The target was [ribosomal protein bS18]-alanine N-acetyltransferase from Thermodesulfobacterium.

Target sequence: MSKIEELQQEEDLKFIAWLEKELFEEPWDYQTLWAEFKNPFSKIWILKHQEEKLGYLIFRQILDEAEILRIGIKKEHQKKGLGTFLLNEFLRYLKTNGLKKIHLELRVDNQPALKLYQKMGFQEVYLRKGYYQNTDALVMTKTL

Starting minibinder sequence: DPELDALIREVYRQMNELDADDDEASDRLIDLVVDVLERRGAKEHLRLVFLVFRALSLEHQIELVERLREVKDAQEAAAAAAQ

This is the structural model for those sequences.
Amino acid sequence: MSKIEELQQEEDLKFIAWLEKELFEEPWDYQTLWAEFKNPFSKIWILKHQEEKLGYLIFRQILDEAEILRIGIKKEHQKKGLGTFLLNEFLRYLKTNGLKKIHLELRVDNQPALKLYQKMGFQEVYLRKGYYQNTDALVMTKTL
Amino acid sequence: DPELDALIREVYRQMNELDADDDEASDRLIDLVVDVLERRGAKEHLRLVFLVFRALSLEHQIELVERLREVKDAQEAAAAAAQ
Repeated sequence: MSKIEELQQEEDLKFIAWLEKELFEEPWDYQTLWAEFKNPFSKIWILKHQEEKLGYLIFRQILDEAEILRIGIKKEHQKKGLGTFLLNEFLRYLKTNGLKKIHLELRVDNQPALKLYQKMGFQEVYLRKGYYQNTDALVMTKTL
Repeated sequence: DPELDALIREVYRQMNELDADDDEASDRLIDLVVDVLERRGAKEHLRLVFLVFRALSLEHQIELVERLREVKDAQEAAAAAAQ
């Protein structure tokens, strides 16, 4: 059974640092993750199945709006609906806590993620030129 | 609104030049963002807050959020009173 837990212990940051290197060309390092863990406006979630850590979500909340900072799922577990599950549980959490909007940024060349977010009701807002080395960042927003 | 657009462009300029260790520059940027959000119809510019937030130190992030909560609370109170 899949479940989501808020990160409470620093050792889970090592899992995220490892997975970041597996998933991203420009991974967040441990120091960056630790700083976010200590930031009172941020939360980190771990996705588990039968005690195995499968993924994470890092988000920030400012007033009644939120921003997804990072999301990752182990490669061997991708394309099995786990990313959608994590995002849906996050949207439920935000709605239950009275949040009004959620934002995210993604590389414009990440077509699978773009299609997923569009299907989930995120709308394109604008481009941040030159954010990534060889592509722009697309900012998307969903009203809850 | 050309005046609001000019303010938003100034926020981007100051944010892009910001040294987060420069307390006076950080305070000026915070004042400007708050000014944008207090002006007419500025509520939908909270996305700008998330961008500026990234450029600030933790101390200034806390200050920005405290000031923005006051603005939001005042705007919500005014809207409720108009009902």

Every structure and binding effect described here was predicted by computation rather than measured.

In the first step, once F50I/F53Y was introduced, the predicted interaction weakened sharply. On the binder's third helix, Phe50 had rested against target Ile62, Glu65, Ala66, Glu67 and His103, and Phe53 against target Phe41, Arg60 and Ile62. The variant could not be placed reliably on the target. Losing one ring or adding a hydroxyl to the other may have spoiled the fit, and the starting design remained the parent sequence.

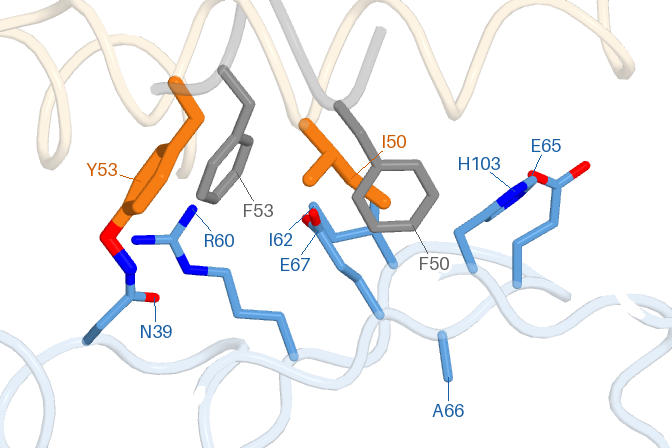
F50I/F53Y near target Arg60, Ile62 and His103, with old side chains in gray, new ones in orange and target residues in blue. Each close-up shows one of several predicted models, with close polar atoms joined by dashes; the text goes by what most predictions agree on, which may be fewer bonds.

For L46H/I62F/V65W, the model indicated impaired binding. Binder His46 still met target Glu65, and both enlarged fourth-helix residues still met target Phe41, with Phe62 also reaching target Pro40. However, binder Arg47 left target His103 and binder Phe53 left target Arg60, suggesting that the added bulk displaced neighboring contacts.

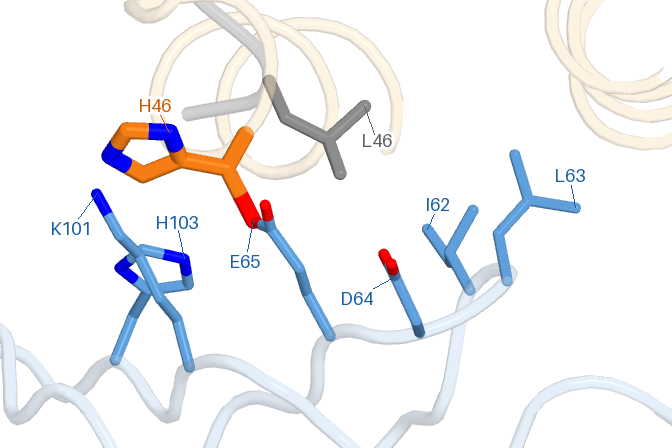
L46H beside target Leu63, Glu65 and His103.

Against the parent sequence, F50L/R54W was predicted to bind far more weakly. It removed both the binder's Phe50 ring and the charge of Arg54, one turn along, which had formed salt bridges with target Glu67 and Glu105. No dependable bound structure emerged, and the effects of the two mutations could not be separated.

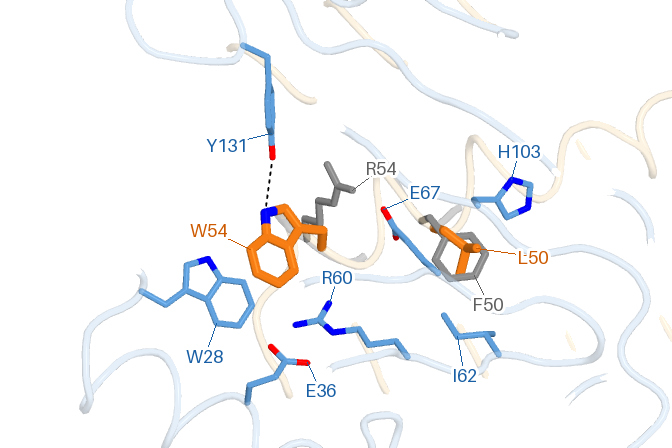
F50L/R54W with target Trp28, Arg60, Glu67 and His103.

With Q61V/R69F in the fourth helix, the computed interaction weakened greatly. Valine could not replace the hydrogen bond from binder Gln61 to target Asn39, although Phe69 kept the arginine's contact with target Leu63. Binder Val49 and Phe53 also separated from target Ile62 and Phe41, respectively, and new contacts elsewhere apparently did not compensate.

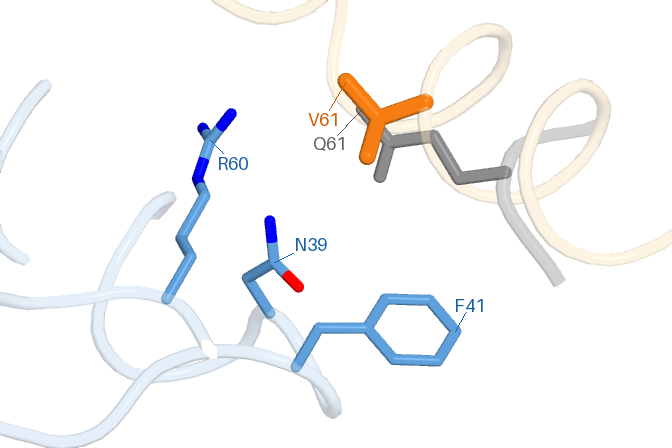
Q61V near target Asn39, Phe41 and Arg60.

Modelling F53L alone gave impaired binding. The leucine still touched target Phe41 and Ile62 but no longer reached Arg60, and binder Leu58 lost target Pro40. Since both side chains are hydrophobic, the size and flat face of phenylalanine probably mattered here.

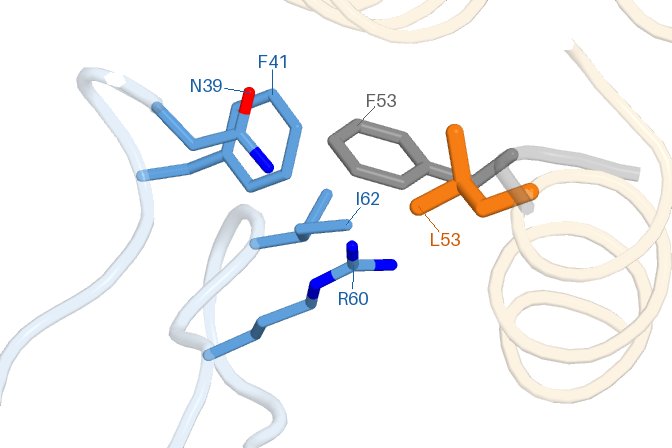
F53L against target Phe41, Arg60 and Ile62.

Compared with the parent sequence, R47E/R54K/L68K showed far weaker predicted binding. Binder Arg47 had leaned on target His103, Arg54 had paired with target glutamates, and Leu68 had only grazed target Leu63. The step reversed one charge, reshaped another and added a third, but without a trustworthy complex the cause remained unclear.

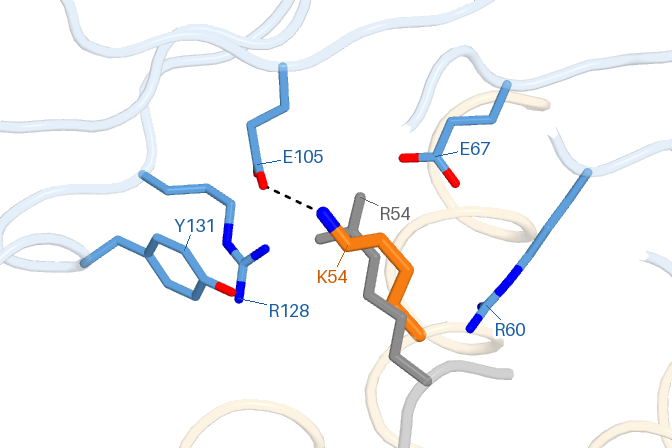
R54K with target Glu67, Glu105 and Arg128.

Once F53Y/R54D/Q61S was introduced, the modelled interaction weakened severely, again with no reliable placement. Binder Asp54 may have been repelled by target Glu67 and Glu105. The hydroxyl added at binder position 53, or the shortening of the side chain that had reached target Asn39, could also have contributed.

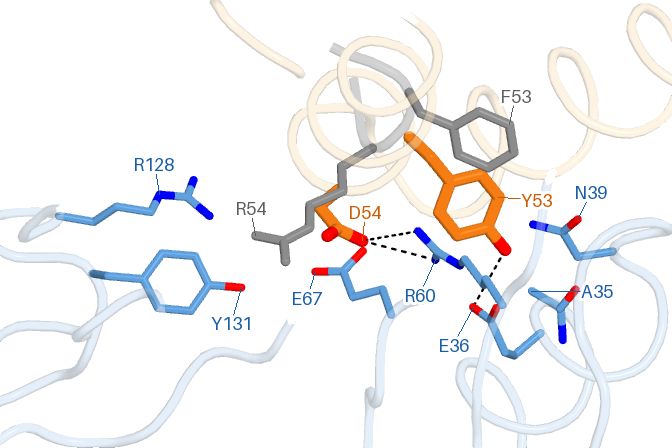
F53Y/R54D near target Asn39, Arg60 and Glu67.

For Y12D/R47W, the model returned greatly improved binding. On the binder's first helix, Tyr12 had scarcely reached target Tyr126, whereas Asp12 packed against it, hydrogen-bonded to it and formed a salt bridge with target Arg128. Binder Trp47 retained target His103 and spread its broad ring onto the strand residues Val125 and Tyr126. Binder Ile8, Asn16 and Lys43 gained contacts too, while Arg54 lost its salt bridges. A fuller grip on this target strand plausibly explained the gain, though neither mutation was tested alone. This variant became the parent sequence.

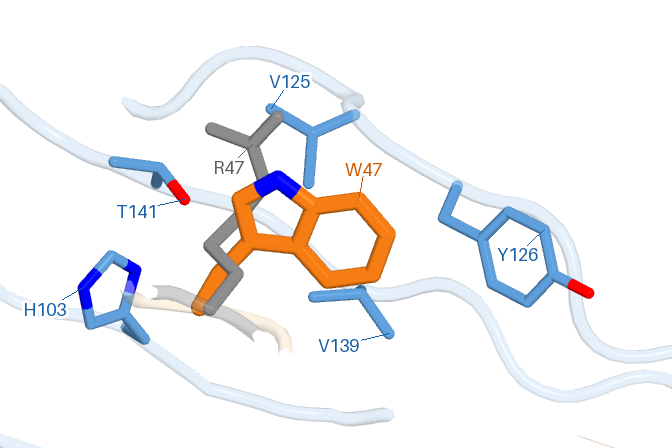
R47W beside target His103, Val125 and Tyr126.

Relative to that new parent sequence, M15R was predicted to bind more strongly and was carried forward. On the first helix, Met15 had hardly touched target Arg128, and the arginine now placed a like charge near it, which is normally unfavorable. Binder Leu68 settled against target Leu63, but the contacts did not clearly explain the gain.

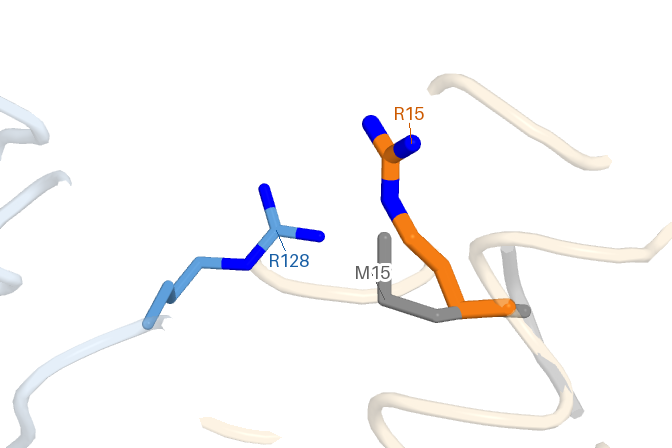
M15R near target Arg128.

When F50Y/L68Y was introduced, the predicted interaction weakened. Binder Tyr50 kept the ring's contacts and added hydrogen bonds to the target backbone at Ile62, Glu65 and Ala66, while Tyr68 stayed on target Leu63. Yet binder Lys43, Trp47 and Arg69 lost their respective contacts with target Lys101, His103 and Leu63. Burying a hydroxyl costs its bonds to water, so new hydrogen bonds need not bring a net benefit.

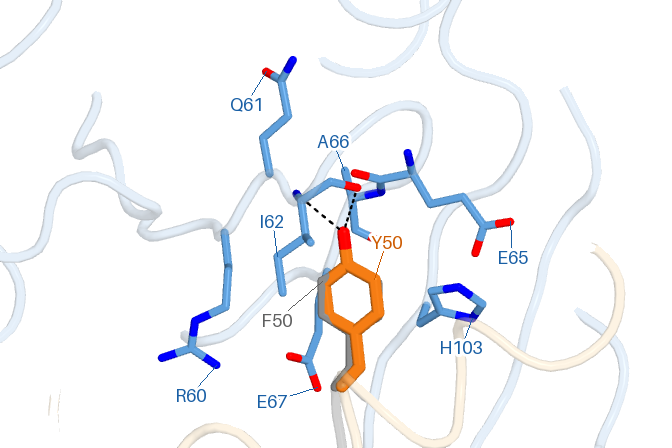
F50Y among target Ile62, Glu65, Ala66 and His103.

The calculation for K43F/F50Y/L51G showed severely impaired binding. Along the third helix, Phe43 lost the backbone hydrogen bond to target Lys101, and Gly51 gave up the leucine's packing against target Arg128. Tyr50 bonded to the backbone of target Glu65, but binder Asp12 and Asn16 lost their hydrogen bonds to the target. Glycine may also have loosened the helix.

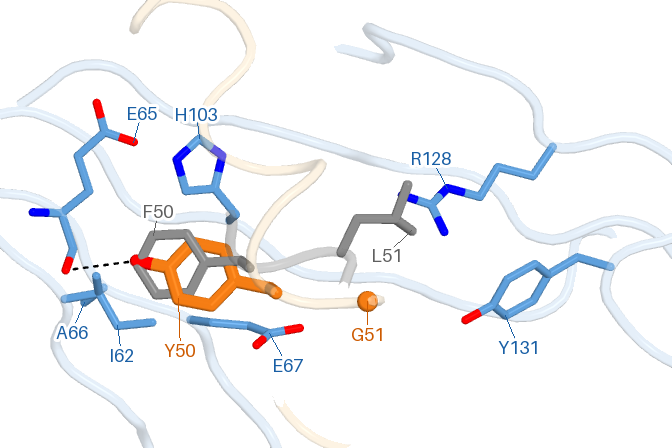
F50Y/L51G with target Glu65, His103 and Arg128.

Set against the parent sequence, R9W/R15Q/F50K gave weaker computed binding. Binder Arg9 had hydrogen-bonded to target Tyr126 and the Leu127 backbone, but neither Trp9 nor Gln15 held a lasting contact. Binder Lys50 formed salt bridges with target Glu67 and Glu105 while abandoning Ile62, Ala66 and His103. Charge pairing seemed a poor substitute for aromatic packing, although the first-helix losses clouded the comparison.

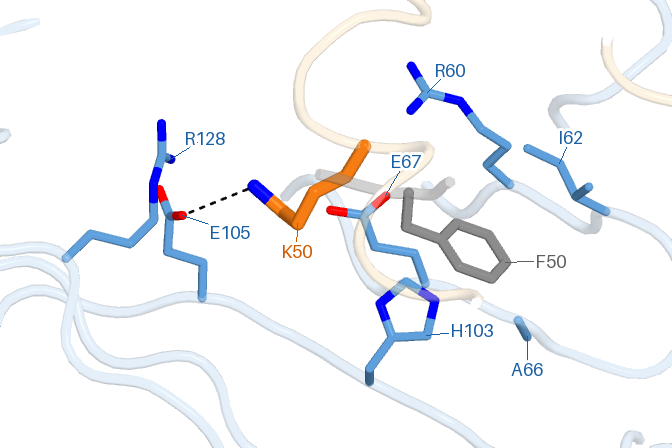
F50K near target Glu67, Glu105 and Arg128.

With L46A/L51Y in place, the modelled interaction weakened. Binder Ala46 barely reached target Glu65, where leucine had packed. Binder Tyr51 added a hydrogen bond to target Arg128, but Asp12 came away from target Tyr126. Either the lost packing or crowding by the new ring could have been responsible.

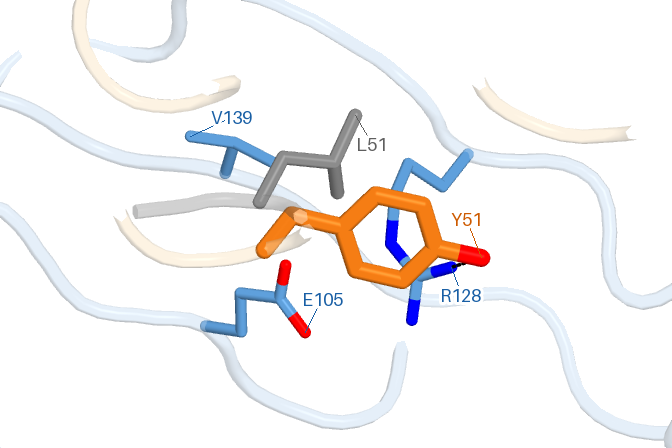
L51Y beside target Glu105, Arg128 and Val139.

For L46V/L68V, the model reported essentially unaltered binding, and the parent sequence was retained. The valines preserved the leucines' contacts with target Glu65 and Leu63, respectively, and binder Val65 also reached Leu63. Both positions appeared to tolerate a somewhat smaller hydrophobic side chain.

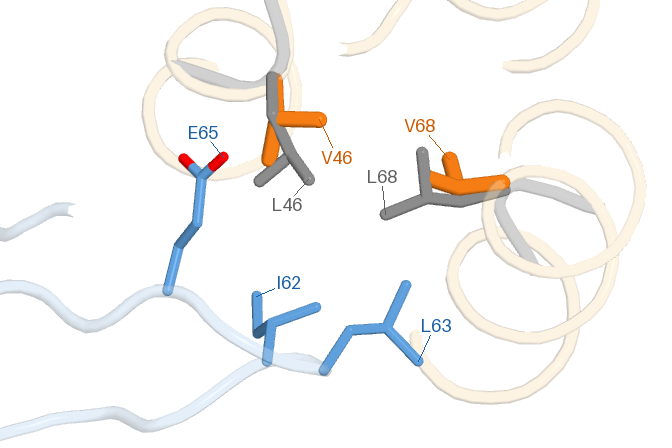
L46V/L68V with target Ile62, Leu63 and Glu65.

Next to the parent sequence, K43R/F50H was weaker in predicted binding. Binder Arg43 preserved the backbone hydrogen bond to target Lys101, whereas His50 lost the phenylalanine's contacts with target Arg60 and Glu65. The smaller, more polar ring may have filled the site less well, though it was not tested alone.

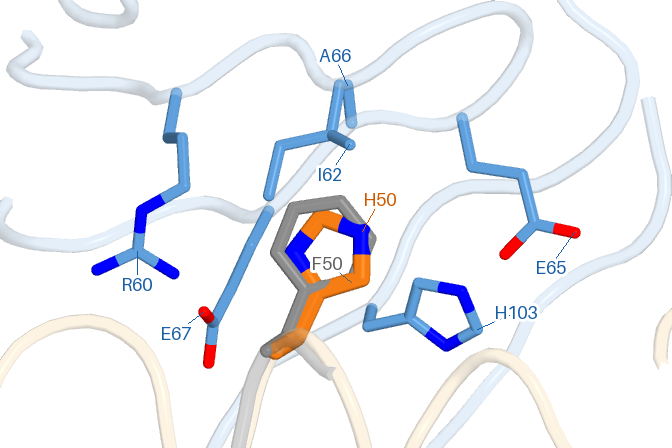
F50H among target Arg60, Ile62, Glu65 and His103.

Once R54G was introduced, the computed interaction persisted about unchanged, and the mutation was not kept at this step. Binder Arg54, already without its original salt bridges, had been resting on target Trp28, while glycine only grazed target Arg60. The long side chain apparently contributed little in this background.

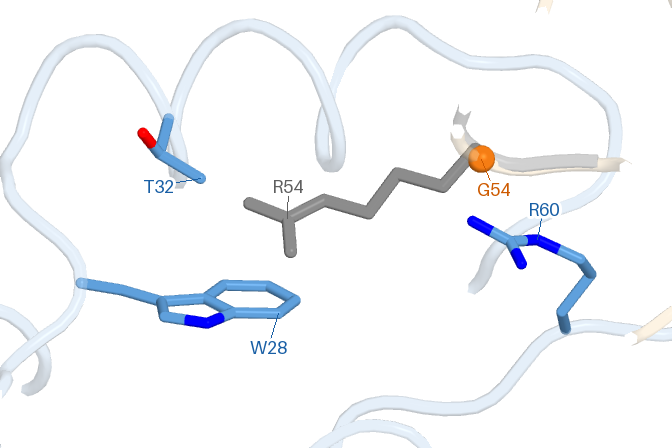
R54G near target Trp28, Thr32 and Arg60.

The prediction for E17W/I62F/R69G was impaired binding. Binder position 17 made no stable target contact before or after. Phe62 added target Pro40 to its contact with Phe41, but Gly69 largely let go of target Leu63, and binder Asp12 and Asn16 lost hydrogen bonds. As in the earlier step containing I62F, extra local contact came with losses elsewhere.

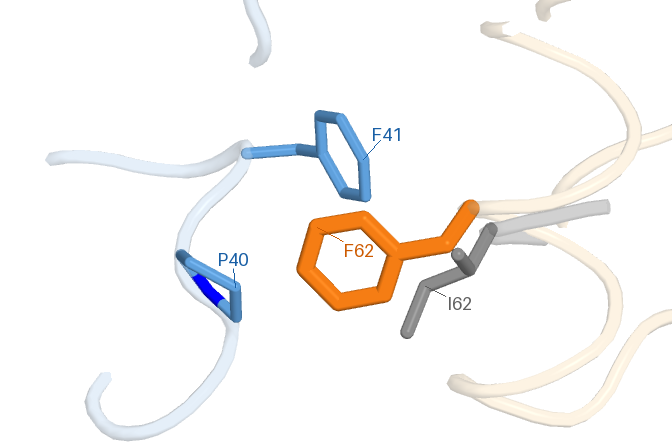
I62F against target Pro40 and Phe41.

Compared with the parent sequence, N16D/E38R was roughly equivalent in modelled binding and was not adopted. Binder Asp16 exchanged the asparagine's hydrogen bond to target Arg128 and packing against Tyr131 for a salt bridge with Arg128, seemingly an even trade. Position 38, on the binder's second helix, stayed out of the interface.

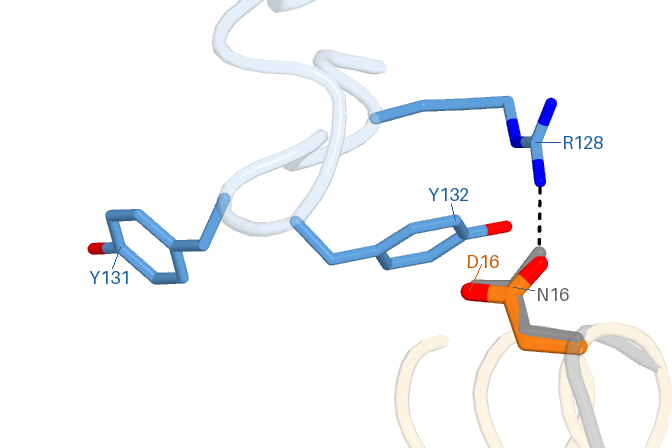
N16D beside target Arg128 and Tyr131.

When R54G/L68A/A79E was introduced, the predicted interaction strengthened, and all three mutations were kept. Binder Gly54 gave up target Trp28, Ala68 only brushed target Leu63, and position 79 made no steady contact as either residue. Binder Leu46 now reached target Leu63, perhaps because trimming side chains let the helices settle. R54G alone had been neutral, so the other mutations or the combination presumably mattered, but the contacts did not establish how.

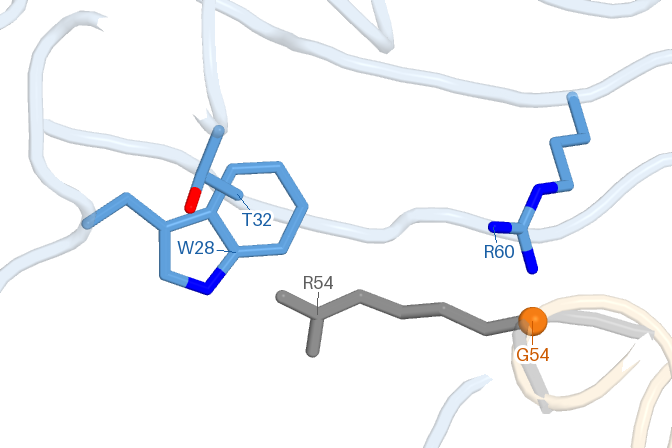
R54G with target Trp28, Thr32 and Arg60.

The best design overall carried Y12D/M15R/R47W/R54G/L68A/A79E. It was predicted to bind far better than the start, with a confidently modelled interface.

Final sequence: DPELDALIREVDRQRNELDADDDEASDRLIDLVVDVLERRGAKEHLWLVFLVFGALSLEHQIELVERAREVKDAQEAAEAAAQ

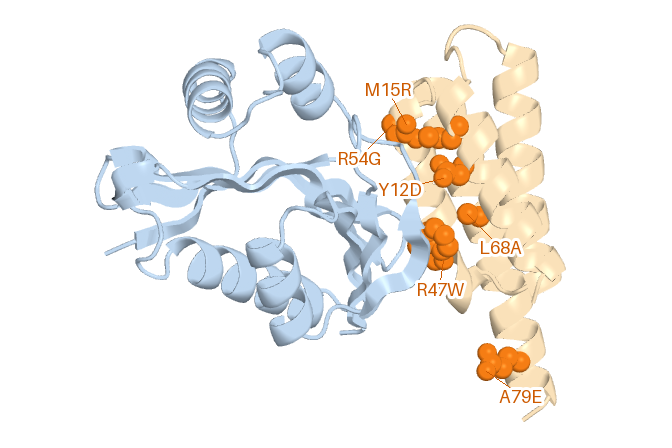
The final complex, with the target in pale blue, the binder in pale orange and side chains that differ from the start as orange spheres.

For this target, the predictions favored an aromatic center on the binder's third helix: Phe50 against target Ile62, Ala66, Glu67 and His103, Phe53 against target Phe41, Arg60 and Ile62, and Trp47 across target His103, Val125, Tyr126 and Val139. On the first helix, they favored acidic Asp12, introduced together with Trp47, facing target Tyr126 and Arg128, along with arginine at 15 and a polar partner for target Arg128 at 16. Moderate-sized aliphatic residues at binder positions 46, 51, 62 and 65 surrounded the center, while binder Gln61, Arg69 and Lys72 met the target's loops at Asn39, Leu63 and Asp64. Binder positions 54 and 68 could be small in the improved background.

The predictions argued most consistently against replacing either phenylalanine, since every variant that did so fared worse, even when it added hydrogen bonds or salt bridges. On the less direct evidence of combined mutations, they also disfavored bulky rings at binder positions 62 and 65, removing the side chains at 51 and 69, and giving up Gln61.